The target is a carrier domain-containing protein from Calothrix.

Target sequence: MNNLKTMNTIKTIFSDLGIPNNLLHKDNFLRKDLQLDSTETVEVALALKRQLGINMKLETSYDITLGQLCELVETSMLENIKNSS

Starting nanobody, numbered sequentially along the chain: QVQLVESGGGLVQAGDSLTLSCAASGRTSSIRTMGWFRQHPGKEREFVASIKLNSIRIYYADSVKGRFTISRDDVKNMVYLQMNSLKPEDTAVYYCAAKGPGFYPWREELYDYWGQGTQVTVSS

Folding the sequences together gives this model.
Amino acid sequence: MNNLKTMNTIKTIFSDLGIPNNLLHKDNFLRKDLQLDSTETVEVALALKRQLGINMKLETSYDITLGQLCELVETSMLENIKNSS
Amino acid sequence: QVQLVESGGGLVQAGDSLTLSCAASGRTSSIRTMGWFRQHPGKEREFVASIKLNSIRIYYADSVKGRFTISRDDVKNMVYLQMNSLKPEDTAVYYCAAKGPGFYPWREELYDYWGQGTQVTVSS
């Protein structure tokens, strides 16, 4: 179950990058459904780093959904909080 | 290495429709996004619409949403802009443009190839 605030932030990031809102559903795959190219995949990771302070490896051999990305982002943000002491 | 040629511009009345075409030729294999920009008299060029390869990633400027439709034929290397419900404020030179991979279809500095432009004039 995804955090609505995190999901909305991710959707805003994707929309600001140029992905139409009608494609931004939790079950859509980043590569298969959103059709991110390798450059765009790097740009998403950089936008996440810039806006949320997290480091994500999105250039893997497997595809993930937007919902799965949201879970990874939340996990990474929680790890940053734990390590910020 | 890529040439873009626009056609279909002209003089029309407010409320009319017009279709612009853009033919891409040359070494087109690196192109991922094609788009339309326009330049009003005395103003900077502005983004109108873009379409990525396989036609699912389409973006419109707010000023044209619901009135303009972009499409492409990847076999013929053609891009079209269907302009409906034209207004006098749509009067501009319309440019076809093409870019490689990556986001930001509205950033004109990321487009490597440009057509010479076609005039669209909408009288009231």

All structures and outcomes here are computed rather than measured, so every statement about binding is a prediction from a modeled interface.

The first design makes the replacement Phe103→Tyr in the nanobody's CDR3 and is far less likely to bind, by the model. Phe103 lies against the target's Leu17, Ile19, Leu36, Val44, Glu40 and Glu43, whereas the tyrosine version cannot be placed reliably. Its added hydroxyl may be hard to bury in this largely nonpolar patch. The starting nanobody remains the reference.

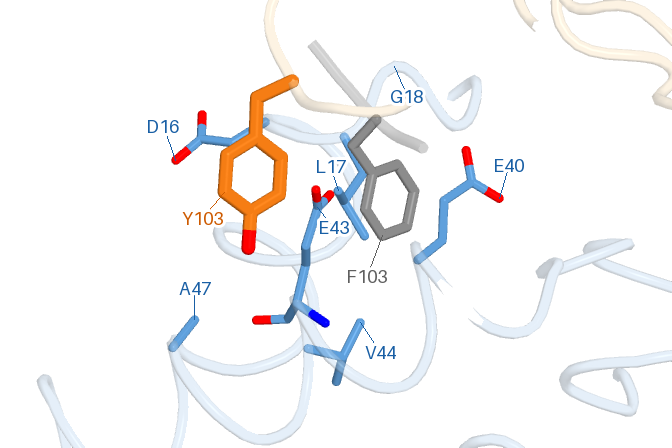
Phe103→Tyr near the target's Leu17, Glu40, Glu43 and Val44, with the old side chain gray, the new one orange and target residues blue. Only one of the repeated predictions is pictured each time, with dashes for its possible hydrogen bonds; the text goes by what most predictions agree on, which may be fewer bonds.

Arg32→Gln in CDR1, together with Tyr59→Leu in CDR2, is predicted to be advantageous. Gln32 grazes the target's Asp37, where arginine had no stable contact, and Leu59 gives up tyrosine's faint touch on the target's Gly18. Elsewhere, the nanobody's Asn54 gains a hydrogen bond to the target's Gln35, and its Arg57 settles against Pro20 and Leu23. The benefit may be indirect and cannot be assigned to either replacement. This design becomes the reference.

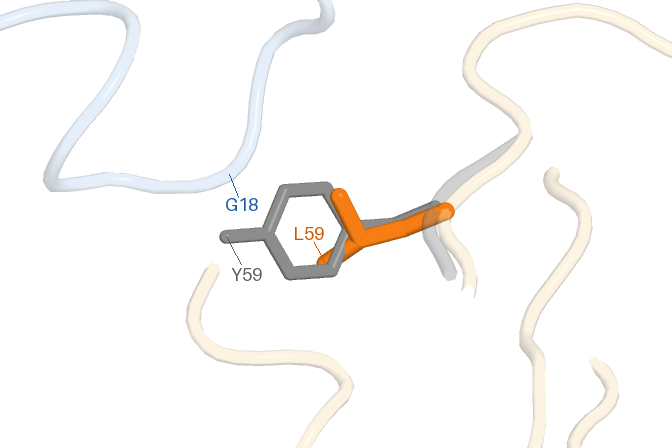
Tyr59→Leu beside the target's Gly18.

Combining Ser55→Gly in CDR2 with Gly102→Asn in CDR3 is predicted to be severely damaging. Ser55 has no lasting contact, but the backbone of Gly102 hydrogen-bonds to the target's Asp37. The variant finds no convincing position, perhaps because this loop, as it stands, cannot accommodate a side chain at 102.

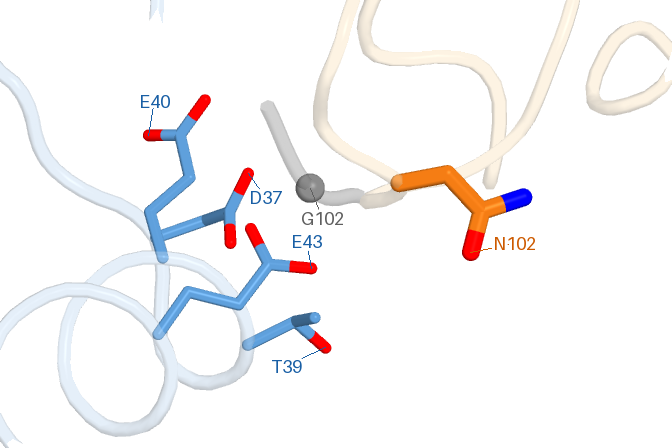
Gly102→Asn, laid onto the earlier pose, near the target's Asp37, Thr39, Glu40 and Glu43.

With Ser29→Asp and Gln32→Arg in CDR1 and Ile58→Thr in CDR2, the model rates binding less likely. Position 29 stays clear of the target, position 58 still only brushes its Pro20, and Arg32 loses the light touch on its Asp37. Despite some new packing, the nanobody's Asn54 and Ile56 let go of the target's Gln35, and Pro101 leaves Asp37. Those losses may explain the decline, though no single replacement can be blamed.

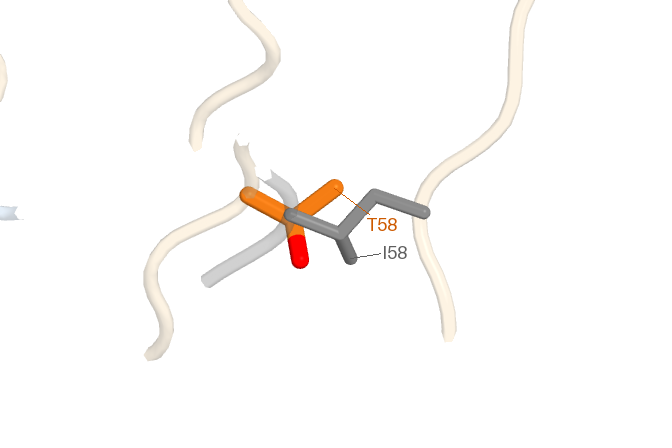
Ile58→Thr, with no target residue close enough to be drawn.

Pairing Ile56→Thr in CDR2 with Pro101→Ala in CDR3 is predicted to be damaging. Like isoleucine, Thr56 rests against the target's Gln35, and it adds a hydrogen bond there, but the nanobody's Asn54 loses its own. Ala101 keeps proline's contact with the target's Asp37. This near-even exchange does not clearly explain the result.

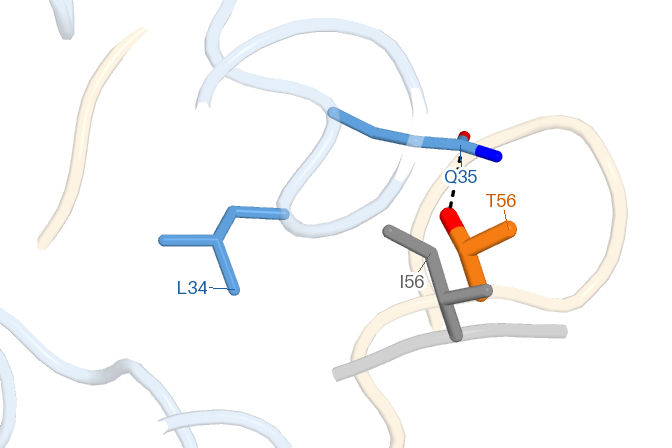
Ile56→Thr beside the target's Leu34 and Gln35.

A design carrying Pro101→Thr, Gly102→Lys and Phe103→Tyr is much less likely to bind, according to the model. The original CDR3 residues hold the target's Asp37 and cover the patch around its Leu17, while the variant has no dependable placement. Lysine might seem suited to this acidic neighborhood, but it arrives with a tyrosine that was already costly alone, so its own effect is unknown.

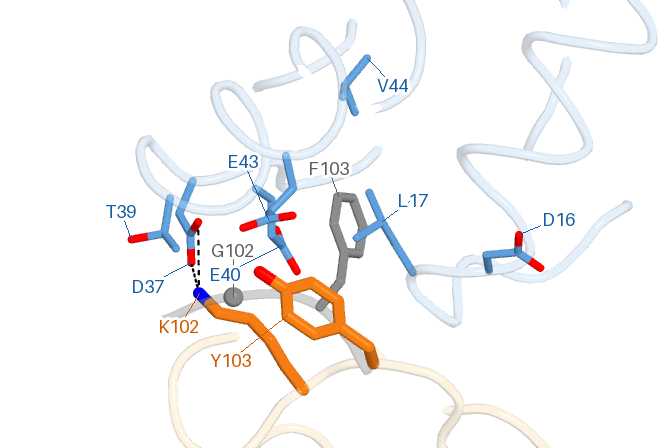
Phe103→Tyr and Gly102→Lys near the target's Leu17, Asp37, Glu40 and Glu43.

For Pro101→Leu with Phe103→Lys, the prediction is again heavy damage. Proline's contact with the target's Asp37 and the ring's broad packing give way to an uncertain binding position. Lysine could in principle pair with the target's glutamates, but its charged tip is probably a poor substitute for an aromatic ring against Leu17 and Val44.

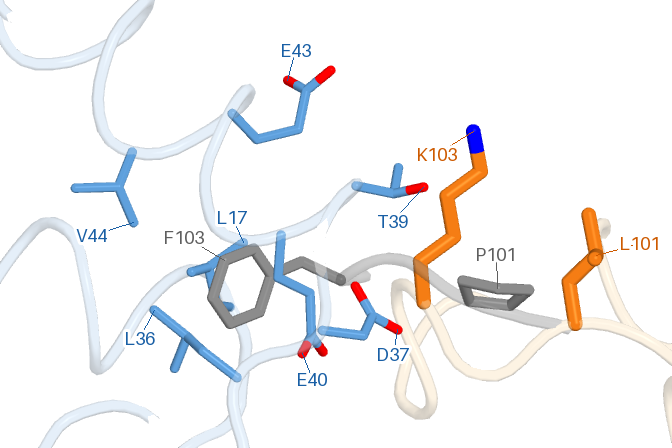
Phe103→Lys and Pro101→Leu near the target's Leu17, Asp37, Glu40 and Val44.

Ser55→Gly, Pro101→Ala and Gly102→Asn together make the nanobody more likely to bind, by the model. The pose shifts, and positions 101 and 102 move from the target's Asp37 toward its Glu40–Glu43 helix. Ala101 skims Glu43, while Asn102 lies against Glu40 and hydrogen-bonds to Glu43 through both backbone and side chain. Gly55 makes no stable contact. The nanobody's Gln32 now meets the target's Thr39, although Asn54's bond to Gln35 is lost.

Only Pro101→Ala separates this design from the earlier, heavily penalized Ser55→Gly and Gly102→Asn pair. Removing the rigid proline plausibly frees the loop to put asparagine's amide to use. All three replacements enter the reference.

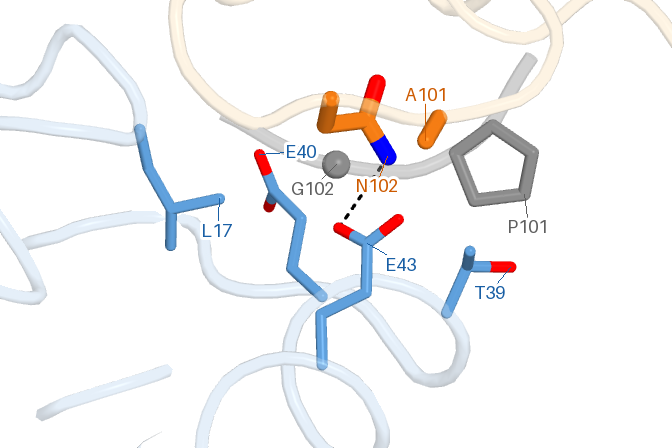
Gly102→Asn and Pro101→Ala, with the old binder laid onto the new pose, near the target's Thr39, Glu40 and Glu43.

Two reversions, Leu59→Tyr and Asn102→Gly, are predicted to be strongly damaging. Leucine touches the target's Gly18; tyrosine also hydrogen-bonds to that residue's backbone and reaches Pro20. The pose moves, however, with Gly102 returning to the target's Asp37 and abandoning the bonds to Glu43, and the nanobody's Gln32 leaves Thr39. Losing hold of that helix is a plausible cause, though the replacements are not tested separately.

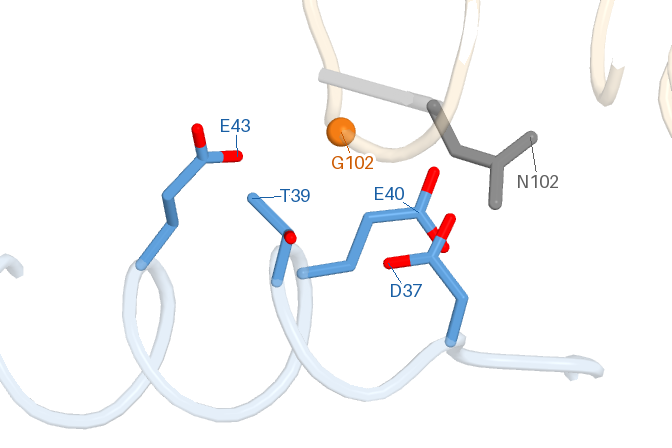
Asn102→Gly, with the old binder laid onto the new pose, near the target's Asp37, Glu40 and Glu43.

On its own, Ile56→Thr lowers the modeled likelihood of binding. Threonine trades isoleucine's packing against the target's Gln35 for hydrogen bonds to it. The pose shifts and new contacts form, but the nanobody's Lys52 loses its salt bridge to the target's Asp37, and Gln32 loses Thr39. A locally attractive hydrogen bond seems to come at the expense of the wider fit.

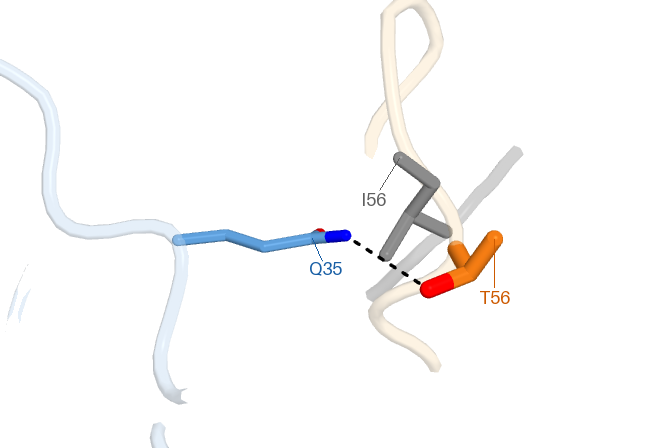
Ile56→Thr, with the old binder laid onto the new pose, beside the target's Gln35.

Lys52→Asp and Arg57→Ser in CDR2, plus Tyr104→Asn in CDR3, leave the design far less likely to bind, by the model. In the reference, Lys52 forms salt bridges with the target's Asp37 and Glu40, Arg57 pairs with Glu40 and bonds to the backbone of Leu34 and Gln35, and Tyr104 hydrogen-bonds to Asp16. The variant cannot be positioned with any certainty. Removing positive charges and adding a negative one probably clashes with this acidic surface.

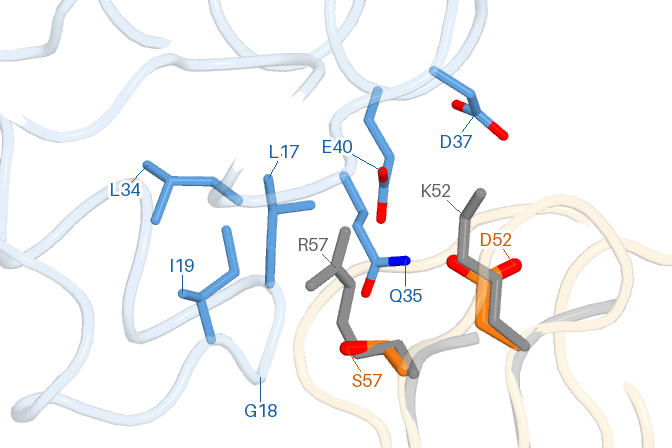
Arg57→Ser and Lys52→Asp, laid onto the earlier pose, near the target's Leu34, Gln35, Asp37 and Glu40.

The single replacement Phe103→Trp is predicted to be damaging. In the current pose, phenylalanine sits against the target's Ile13, Asp16, Leu17, Glu43 and Ala47. Tryptophan keeps most of this and hydrogen-bonds to Glu43, but loses Ala47. The nanobody's Gln32, Lys52 and Leu59 also lose packing while other contacts appear, suggesting that the larger ring fits only by disturbing the rest of the interface.

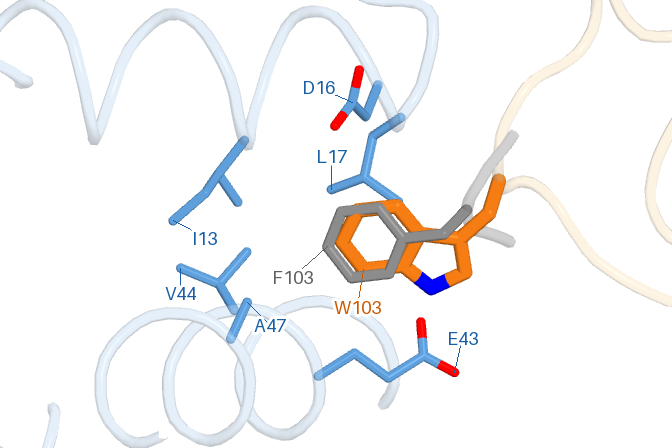
Phe103→Trp among the target's Ile13, Asp16, Leu17, Glu43 and Ala47.

Arg57→Ile with Trp106→Tyr in CDR3 brings a steep fall in the predicted likelihood of binding. Trp106 rests on the target's Asp16, and Arg57 lies along its Gly18 and Ile19 while reaching Leu34, Gln35 and Glu40. No reliable complex emerges for the variant. Isoleucine can supply neither arginine's charge nor its side-chain hydrogen bonds, although the change at 106 may contribute too.

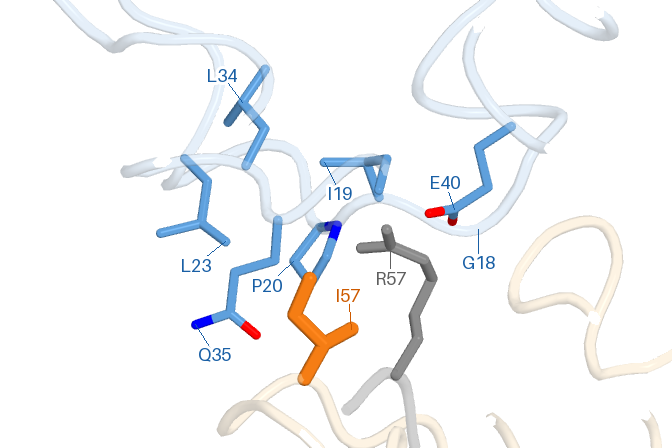
Arg57→Ile near the target's Gly18, Ile19, Leu34, Gln35 and Glu40.

The model finds Ile56→Val with Arg57→Lys severely damaging as well. Both original residues engage the target's Gln35, and the variant has no well-defined placement. Lysine preserves the charge but lacks the broad guanidinium group that probably lets arginine reach the target's backbone and Glu40 at once. The shorter valine could share the blame.

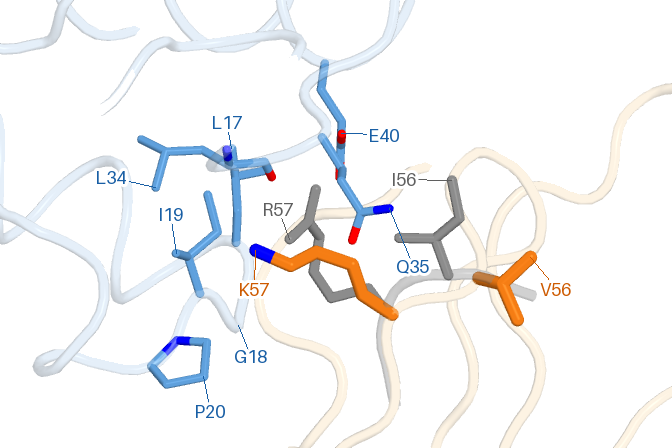
Arg57→Lys and Ile56→Val, laid onto the earlier pose, near the target's Leu34, Gln35 and Glu40.

A design with Ile56→Asn, Phe103→Tyr and Tyr104→Arg is less likely to bind, by the model. Arg104 keeps the backbone hydrogen bond to the target's Asp16 and adds a salt bridge. However, Asn56 loses the target's Gln35, and Tyr103 retains only Asp16 from phenylalanine's patch. The new charge pair and hydrogen bonds gained elsewhere apparently do not repay the lost packing.

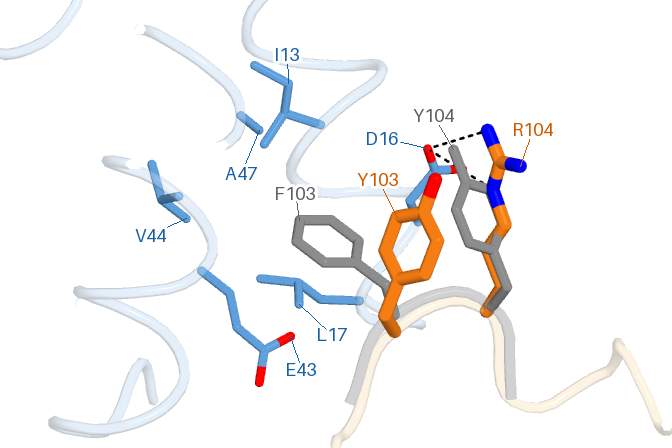
Phe103→Tyr and Tyr104→Arg near the target's Ile13, Asp16, Leu17 and Glu43.

Thr33→Ile in CDR1 is predicted to be highly advantageous. Neither side chain makes lasting contact with the target, yet the nanobody's Gln32 and Asn102 gain hydrogen bonds to the target's Thr39, and Pro105 comes to rest on its Leu17. Isoleucine may support the loops from within the nanobody, though the contacts do not establish how. The replacement is kept.

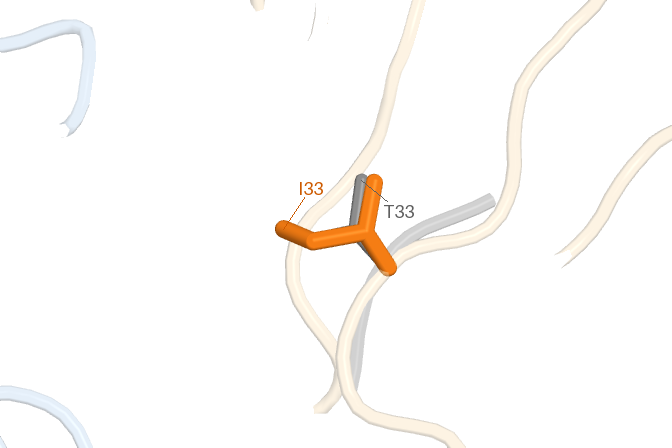
Thr33→Ile, with no target residue near enough to be drawn.

This design is the best overall, with a confidently modeled interface and a far higher predicted likelihood of binding than the start. It carries Arg32→Gln, Thr33→Ile, Ser55→Gly, Tyr59→Leu, Pro101→Ala and Gly102→Asn.

Final sequence: QVQLVESGGGLVQAGDSLTLSCAASGRTSSIQIMGWFRQHPGKEREFVASIKLNGIRILYADSVKGRFTISRDDVKNMVYLQMNSLKPEDTAVYYCAAKGANFYPWREELYDYWGQGTQVTVSS

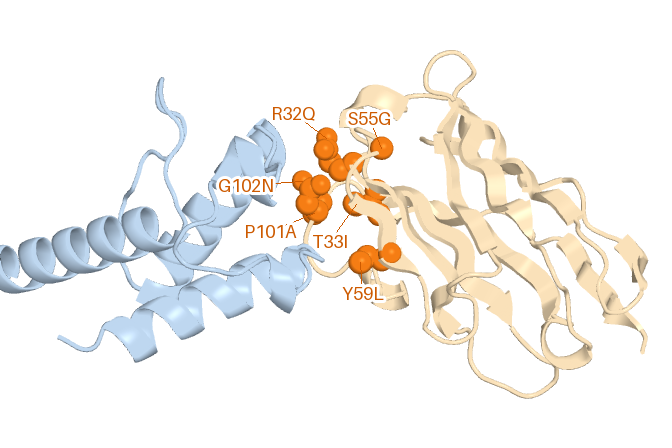
The whole final complex, with the target pale blue, the nanobody pale orange and side chains that differ from the start as orange spheres.

Against this target, the predictions favor a nanobody that combines nonpolar packing with well-placed charges and hydrogen bonds. In CDR3, they favor phenylalanine at 103 against the target's Ile13, Leu17 and Ala47, with Tyr104 and Trp106 retained at its Asp16. In CDR2, they favor the positive Lys52 and Arg57 facing the target's Asp37 and Glu40, and the nonpolar Ile56 against its Gln35. The target's Thr39–Glu43 stretch is best met by neutral amides at 32 and 102, with alanine rather than proline at 101 and isoleucine at 33 as apparent indirect support.

The predictions argue against enlarging the ring at 103 or making it more polar, against threonine at 56, and against combinations that remove Lys52 or Arg57. They also give no reason to add a hydrogen bond or salt bridge at the cost of the surrounding fit.